This site asks a binder to cover a nonpolar stripe on a helix while also dealing with the acidic side chains around it. The stripe is made of valine, alanine, isoleucine and leucine, with aspartates, glutamates and serines along its edges. The target is a luciferase family protein from Actinomycetes, possibly one domain of it, and the binder is a 64-residue minibinder that meets it with two helices.

Target sequence: MSDDHGDVLWEAFVIALLAVGPVAERRSRYGDKPALFTASREIAHMEAPGVIDLRITRAGWRQVQEHFSGDPAVRRDPSRRDWIELHVSSSADLDRLGGLLAAALAANS

Starting binder: MKEELLKIIESEKDNIRKFALKVIKLIEKDSDEYKDYKVAKGVKETAKAELDFLDSLEKIIEEL

In silico complex, binder last:
């Protein structure tokens, strides 16, 4: 995926989360990369073009895992207990993931 | 009247979100026309400013 397409998908991701609730865009605490914060903490950052780390939390994941554990865009490493990795190839993936994004924002509010 | 104003504001927030995402989908479809990340960023910044303004209006109305 090109850097430009990855940047467009990041902007689409920000818009999708803004539709759910207030987030602020800042530089990540984990490196020189774009990130999103609630009032309380960093909840997302772009690791690479089309690859977004999202803080779902263990509790949030339990609420949605039945629906999203089989989704090809959703990657979970059990050793990263609160984070999932989203592999977004188009804005249509973000439409499909709307419930997951809402759960992440609710878990970190 | 308070409830009606809040409903109108929620409808406008939804319209802003839908329009912004529609423009993003057009950027993806026509990669030759919308390869510039700055266009997508501008769409997002405009949507955020509009949503922040409407959030402020909601808070004022809720306190009336």
């Amino acid at each position: 995926m090109s850097d430009d397409h990855g940047d467009v998908l990041w902007e689409a991701f920000v818009i999708a989360l803004l539709a759910v609730g207030p987030v602020a865009e800042r530089r990540s605490r984990y490196g020189d990369k774009p990130a999103l914060f609630t009032a309380s903490r960093e909840i997302a950052h772009m690791e690479a073009p089309g690859v977004i780390d999202l803080r779902i939390t263990r509790a949030g994941w339990r609420q949605v895992q039945e629906h999203f554990s089989g989704d090809p865009a959703v990657r979970r490493d059990p050793s990263r207990r609160d984070w999932i990795e989203l592999h977004v190839s188009s804005s249509a993936d973000l439409d499909r993931l709307g419930g997951l994004l809402a759960a992440a924002l609710a878990a970190n509010s | 009247m308070k409830e009606e104003l809040l409903k109108i504001i929620e409808s406008e927030k939804d319209n802003i979100r839908k329009f912004a995402l529609k423009v993003i989908k057009l950027i993806e479809k026509d990669s030759d026309e919308y390869k510039d990340y700055k266009v997508a960023k501008g769409v997002k910044e405009t949507a955020k400013a509009e949503l922040d303004f409407l959030d402020s209006l909601e808070k004022i109305i809720e306190e009336l």

All structures and effects on binding described here were computed, and none was measured.

At the start, the binder's first helix lay against target A12, I15 and A19 and reached across to target S91 and D95. Its second helix ran along target D7, V8, E11, V14, I15 and L18. Each trial edited the best design so far and was compared with it.

Trial 1, E28A, was predicted to impair binding. This first-helix glutamate had hydrogen-bonded to target H5 and to both the side chain and backbone of target S91. Alanine only grazed target V8 and S91, so the missing hydrogen bonds probably explain the loss. E28 stayed.

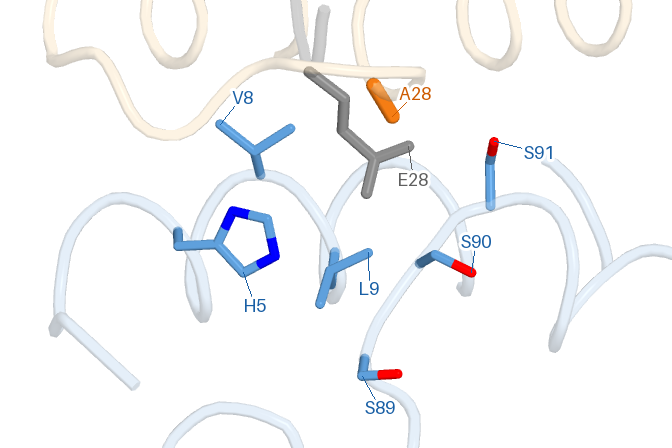
E28A near target H5, S90 and S91, with the old side chain gray, the new one orange and target residues blue. Here and below, any dashes link polar atoms that lie close in one sampled model; only those that persist from model to model count as bonds in the text.

In trial 2, R17K ranked higher and was carried forward. Arginine, on the first helix, had rested on target A19, whereas lysine touched both A16 and A19. Its slimmer, flexible chain may fit more easily over these small alanines.

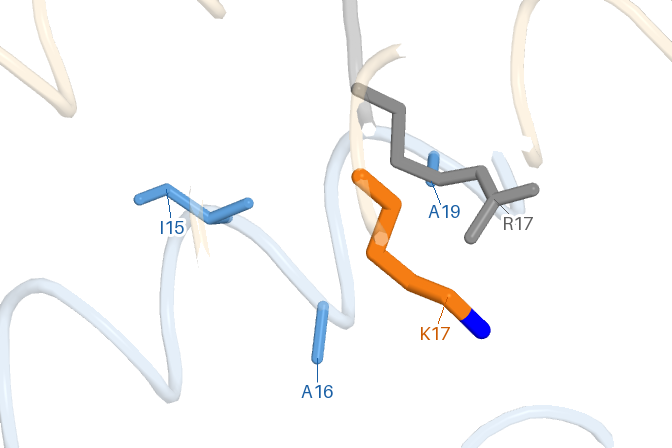
R17K beside target I15, A16 and A19.

E33S, in trial 3, left the ranking essentially unchanged and was not kept. Neither residue made steady target contact from this second-helix position, and the loss of the hydrogen bond from binder E28 to target H5 had no evident cost.

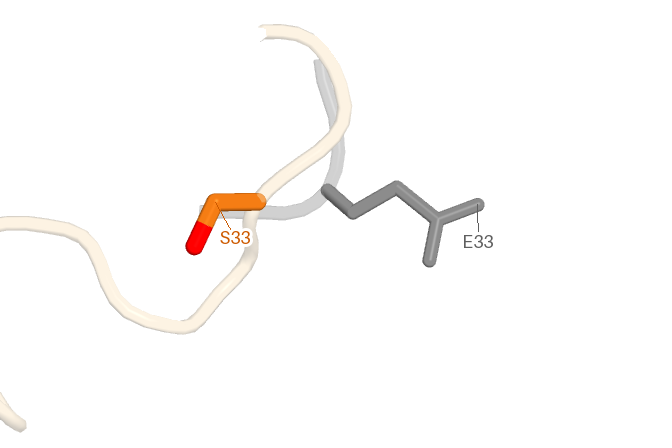
E33S, with no target residue close enough to draw.

The calculation disfavored A40S in trial 4. Both side chains sat against target V8 and E11 from the second helix, but binder K41 lost touch with E11. A small hydroxyl may be poorly satisfied beside the valine, although the contacts leave the cause uncertain.

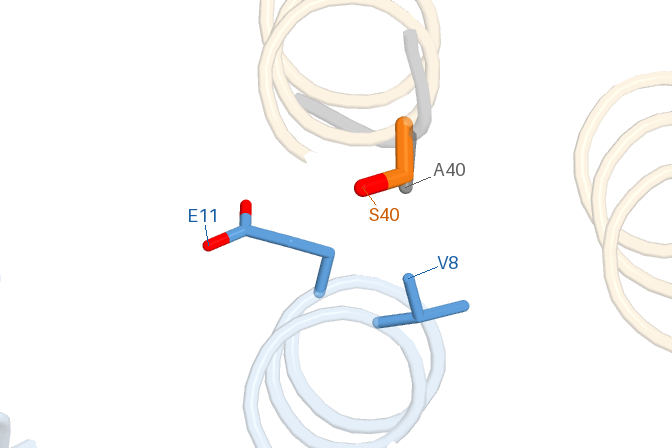
A40S against target V8 and E11.

Trial 5 tried K13E, which was expected to hurt considerably. The first-helix lysine had only brushed target A19, and glutamate made no steady contact. Packing elsewhere rearranged, with binder K17, L21 and K48 leaving target A16, A12 and L18, respectively. Reversing a charge near an acidic target could have disturbed the fit indirectly.

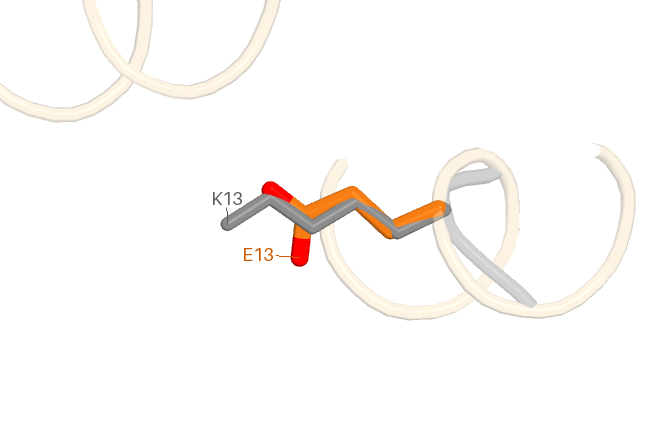
K13E, with the old binder laid onto the new pose and no target residue near enough to draw.

K25E+K48R+L51E ranked far lower in trial 6, and no reliable bound arrangement emerged. Binder K25 had formed a salt bridge with target D95, K48 had lain on target L18, and L51 had covered target L18 and A19. Placing one carboxylate near an aspartate and another on a nonpolar patch could both be costly, but no single edit can be blamed.

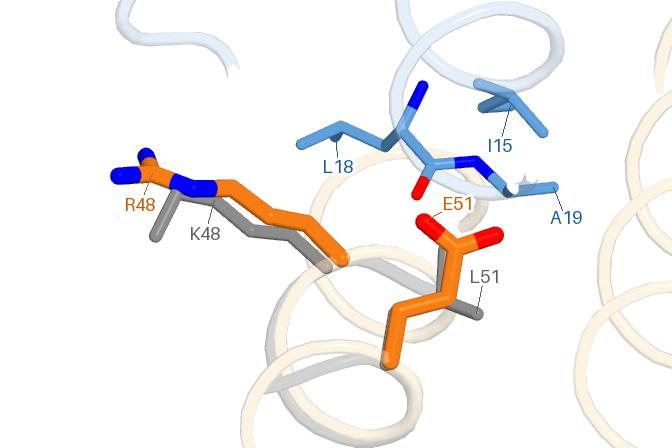
K48R and L51E near target I15, L18 and A19, with the variant laid onto the earlier design's pose.

In trial 7, I24R was strongly disfavored by the calculation. Arginine kept this first-helix position's contact with target A12 and added a salt bridge to target D95. However, the binder shifted, and its K17 and L21 came off target A16 and A12. The new charge pair apparently could not make up for the altered fit.

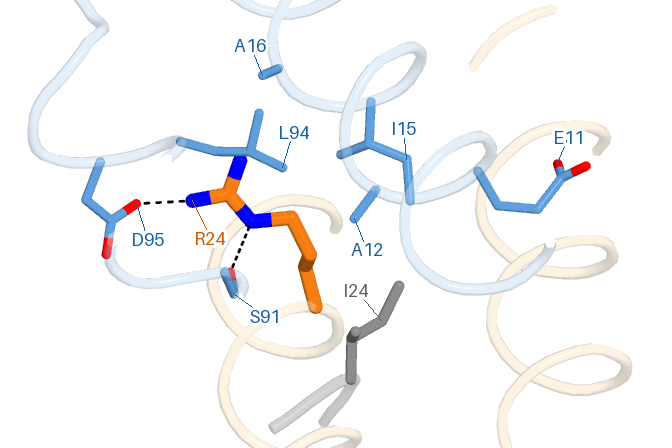
I24R among target A12, I15, S91 and D95.

Trial 8, I24F+Y37R+A40Q, ranked about level and was set aside. Phenylalanine spread from target A12 onto V8 and E11, arginine traded tyrosine's packing on target D7 for a salt bridge with D4, and glutamine stayed on target V8 and E11. Among other changes, binder K17 replaced K25 as the partner of target D95, and binder A20 left target I15. Gains and losses may have cancelled.

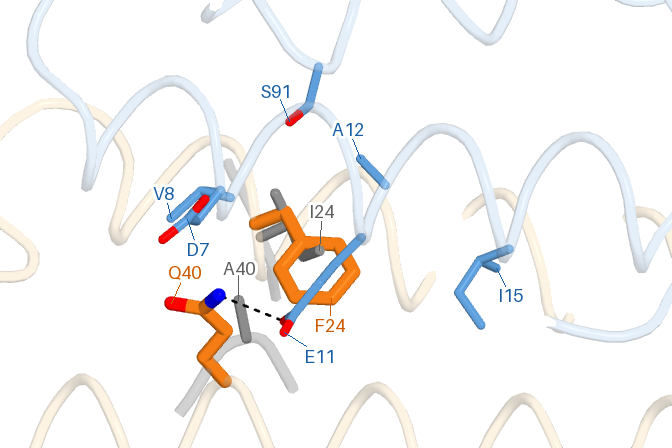
I24F and A40Q near target V8, E11, A12 and I15.

V43A was expected to hurt in trial 9 and was dropped. The second-helix valine had lightly touched target I15, while alanine made no steady contact. Binder K17 and L21 also slipped off target A16 and A12, suggesting that the valine helped support the surrounding packing.

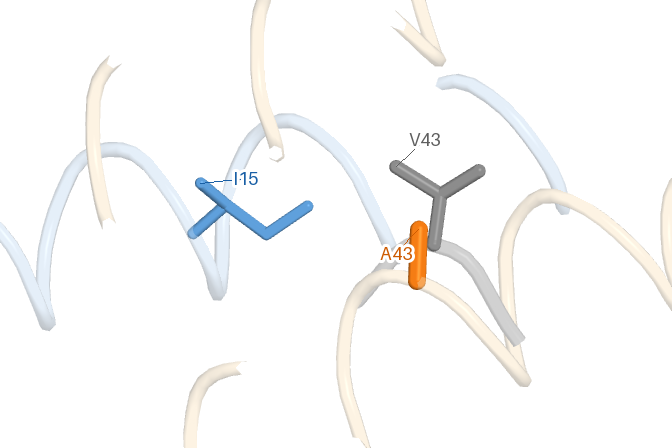
V43A beside target I15.

In trial 10, I16V+D36M+K41R was predicted to improve binding and became the best design so far. Binder position 16 remained out of contact, and arginine at 41 lay on target E11 as lysine had. Methionine reached target V8, where aspartate had made no steady contact, replacing a negative charge near an acidic region with nonpolar packing. Binder K17 and K18 also took over from K25 in pairing with target D95. The credit belongs to the edits as a group.

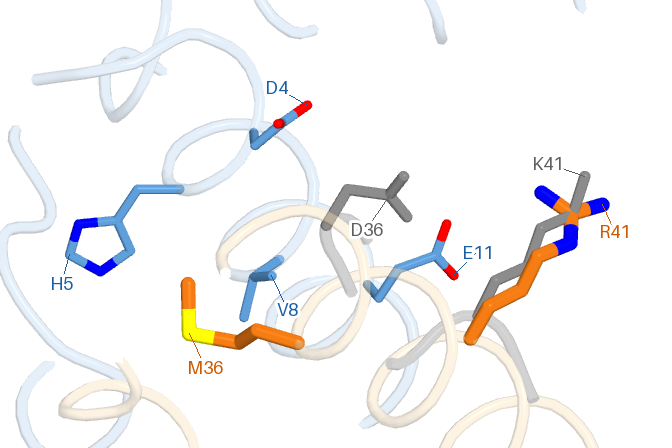
K41R and D36M near target D4, H5, V8 and E11.

D14N ranked lower in trial 11. Neither residue contacted the target steadily from this first-helix position, yet target D95 lost its salt bridges with binder K17 and K18 and paired with K25 again. Any effect was presumably indirect, and D14 stayed.

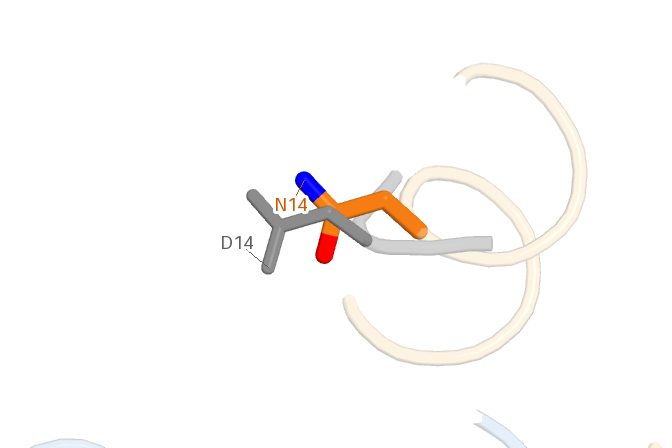
D14N, with no target residue within drawing range.

Trial 12, E28Q, was predicted to impair binding severely, and the complex could not be modelled with confidence. Glutamate had packed against target S90 and S91 and hydrogen-bonded to the side chain and backbone of S91. Glutamine is similar in size but neutral, with a donor in place of one accepting oxygen. Together with E28A, this suggests a need for the carboxylate, though it does not explain why glutamine was the costlier change.

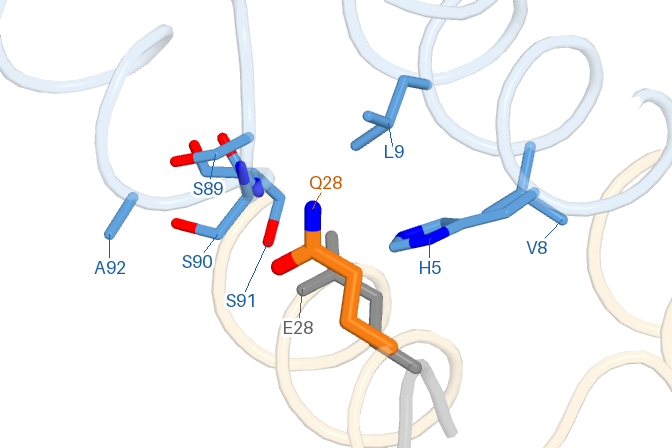
E28Q near target H5, S90 and S91, with the variant laid onto the earlier design's pose.

Y37R, on its own in trial 13, made little difference to the ranking and was not adopted. The second-helix tyrosine had lain across target D7, V8 and E11, whereas arginine formed salt bridges with target D4 and D7. The lost packing, along with lost links from binder K17, K18 and L21 to target D95, may have offset that gain.

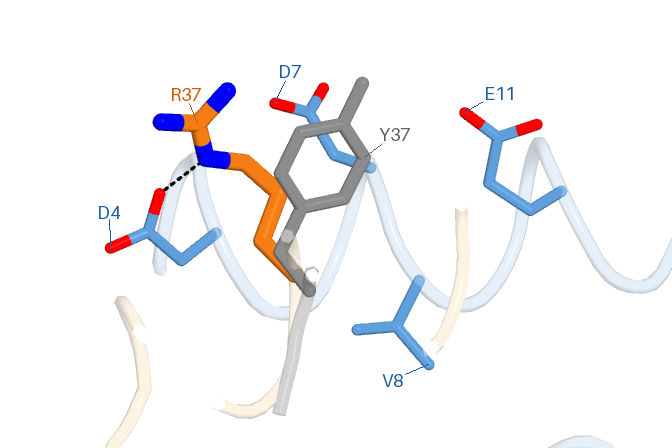
Y37R among target D4, D7, V8 and E11.

The calculation favored L21F in trial 14, and the edit was kept. Leucine, on the first helix, had touched target A12, L94 and D95. Phenylalanine retained that packing and extended it to target I15, A16 and S91, so the broad ring probably filled the groove between these target helices more completely. Binder K25 regained its salt bridge to target D95 as K18 lost its own.

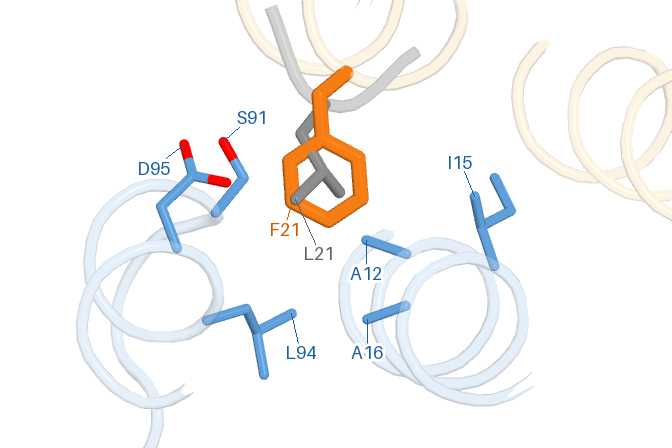
L21F among target A12, I15, A16, S91, L94 and D95.

In trial 15, A20I ranked much lower and yielded no dependable binding pose. The first-helix alanine had sat directly against target I15. A bulky, branched side chain probably had no room there and held the helices apart.

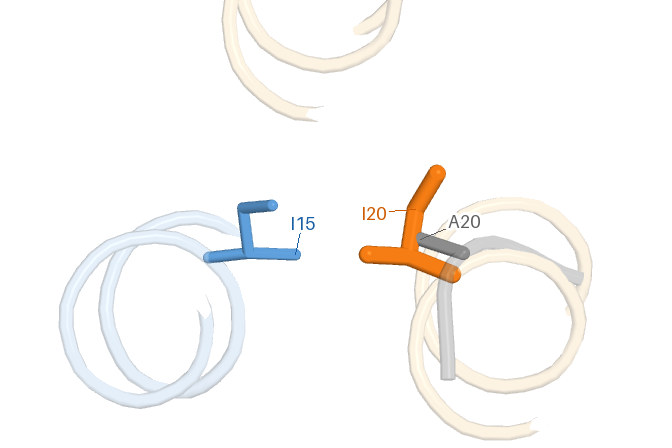
A20I against target I15.

Y37K, in trial 16, was expected to help and was carried forward. Tyrosine had by then been touching only target D7, while lysine packed against and formed salt bridges with both target D4 and D7. A positive charge suits that acidic pair, but arginine had made the same contacts without a net gain. The difference could reflect the side chains or the arrival of binder F21 in between.

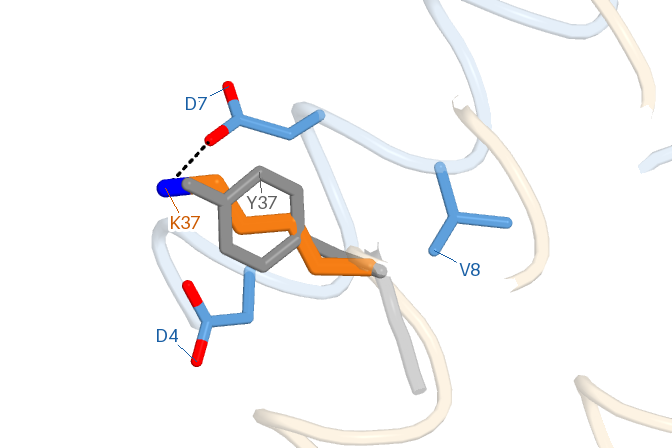
Y37K near target D4, D7 and V8.

Trial 17, I24L, was heavily disfavored by the calculation. Isoleucine had lightly touched target V8, A12 and S91, and leucine packed on A12. These contacts do not explain so large a drop. With arginine also costly and phenylalanine tolerated only in a combined edit, this position seemed sensitive to shape.

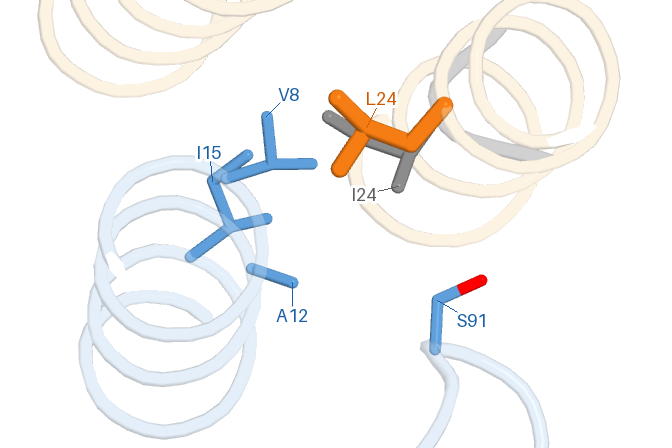
I24L among target V8, A12, I15 and S91.

The best design overall came from trial 16 and carried I16V+R17K+L21F+D36M+Y37K+K41R. It ranked far higher than the start, and its interface was predicted with confidence.

Final binder: MKEELLKIIESEKDNVKKFAFKVIKLIEKDSDEYKMKKVARGVKETAKAELDFLDSLEKIIEEL

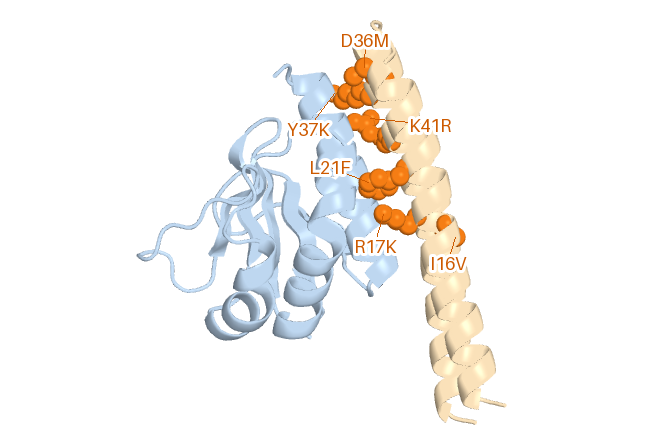
The whole final complex, with the target pale blue, the binder pale orange and side chains that differ from the start as orange spheres.

For this target, the predictions favored a closely fitted nonpolar core. That meant an aromatic ring at binder position 21 between target A12, I15, A16 and L94, alanines at binder 20 and 40, isoleucine at 24 and valine at 43. Binder M36 on target V8 and binder L51 on target L18 and A19 extended the core, though neither was tested alone.

At the edges, they favored a glutamate at binder 28 for target S91, and lysines at binder 17, over target A19 and near D95, and at binder 37, facing target D4 and D7. Binder K25 also paired with target D95, R41 with target E11, and K44 with target E11 and E25. The changes the predictions advised against were added bulk at binder 20, arginine or leucine at 24, serine at 40, alanine at 43, and loss of the carboxylate at 28. Even with little or no direct contact, binder K13 and D14 were best left alone.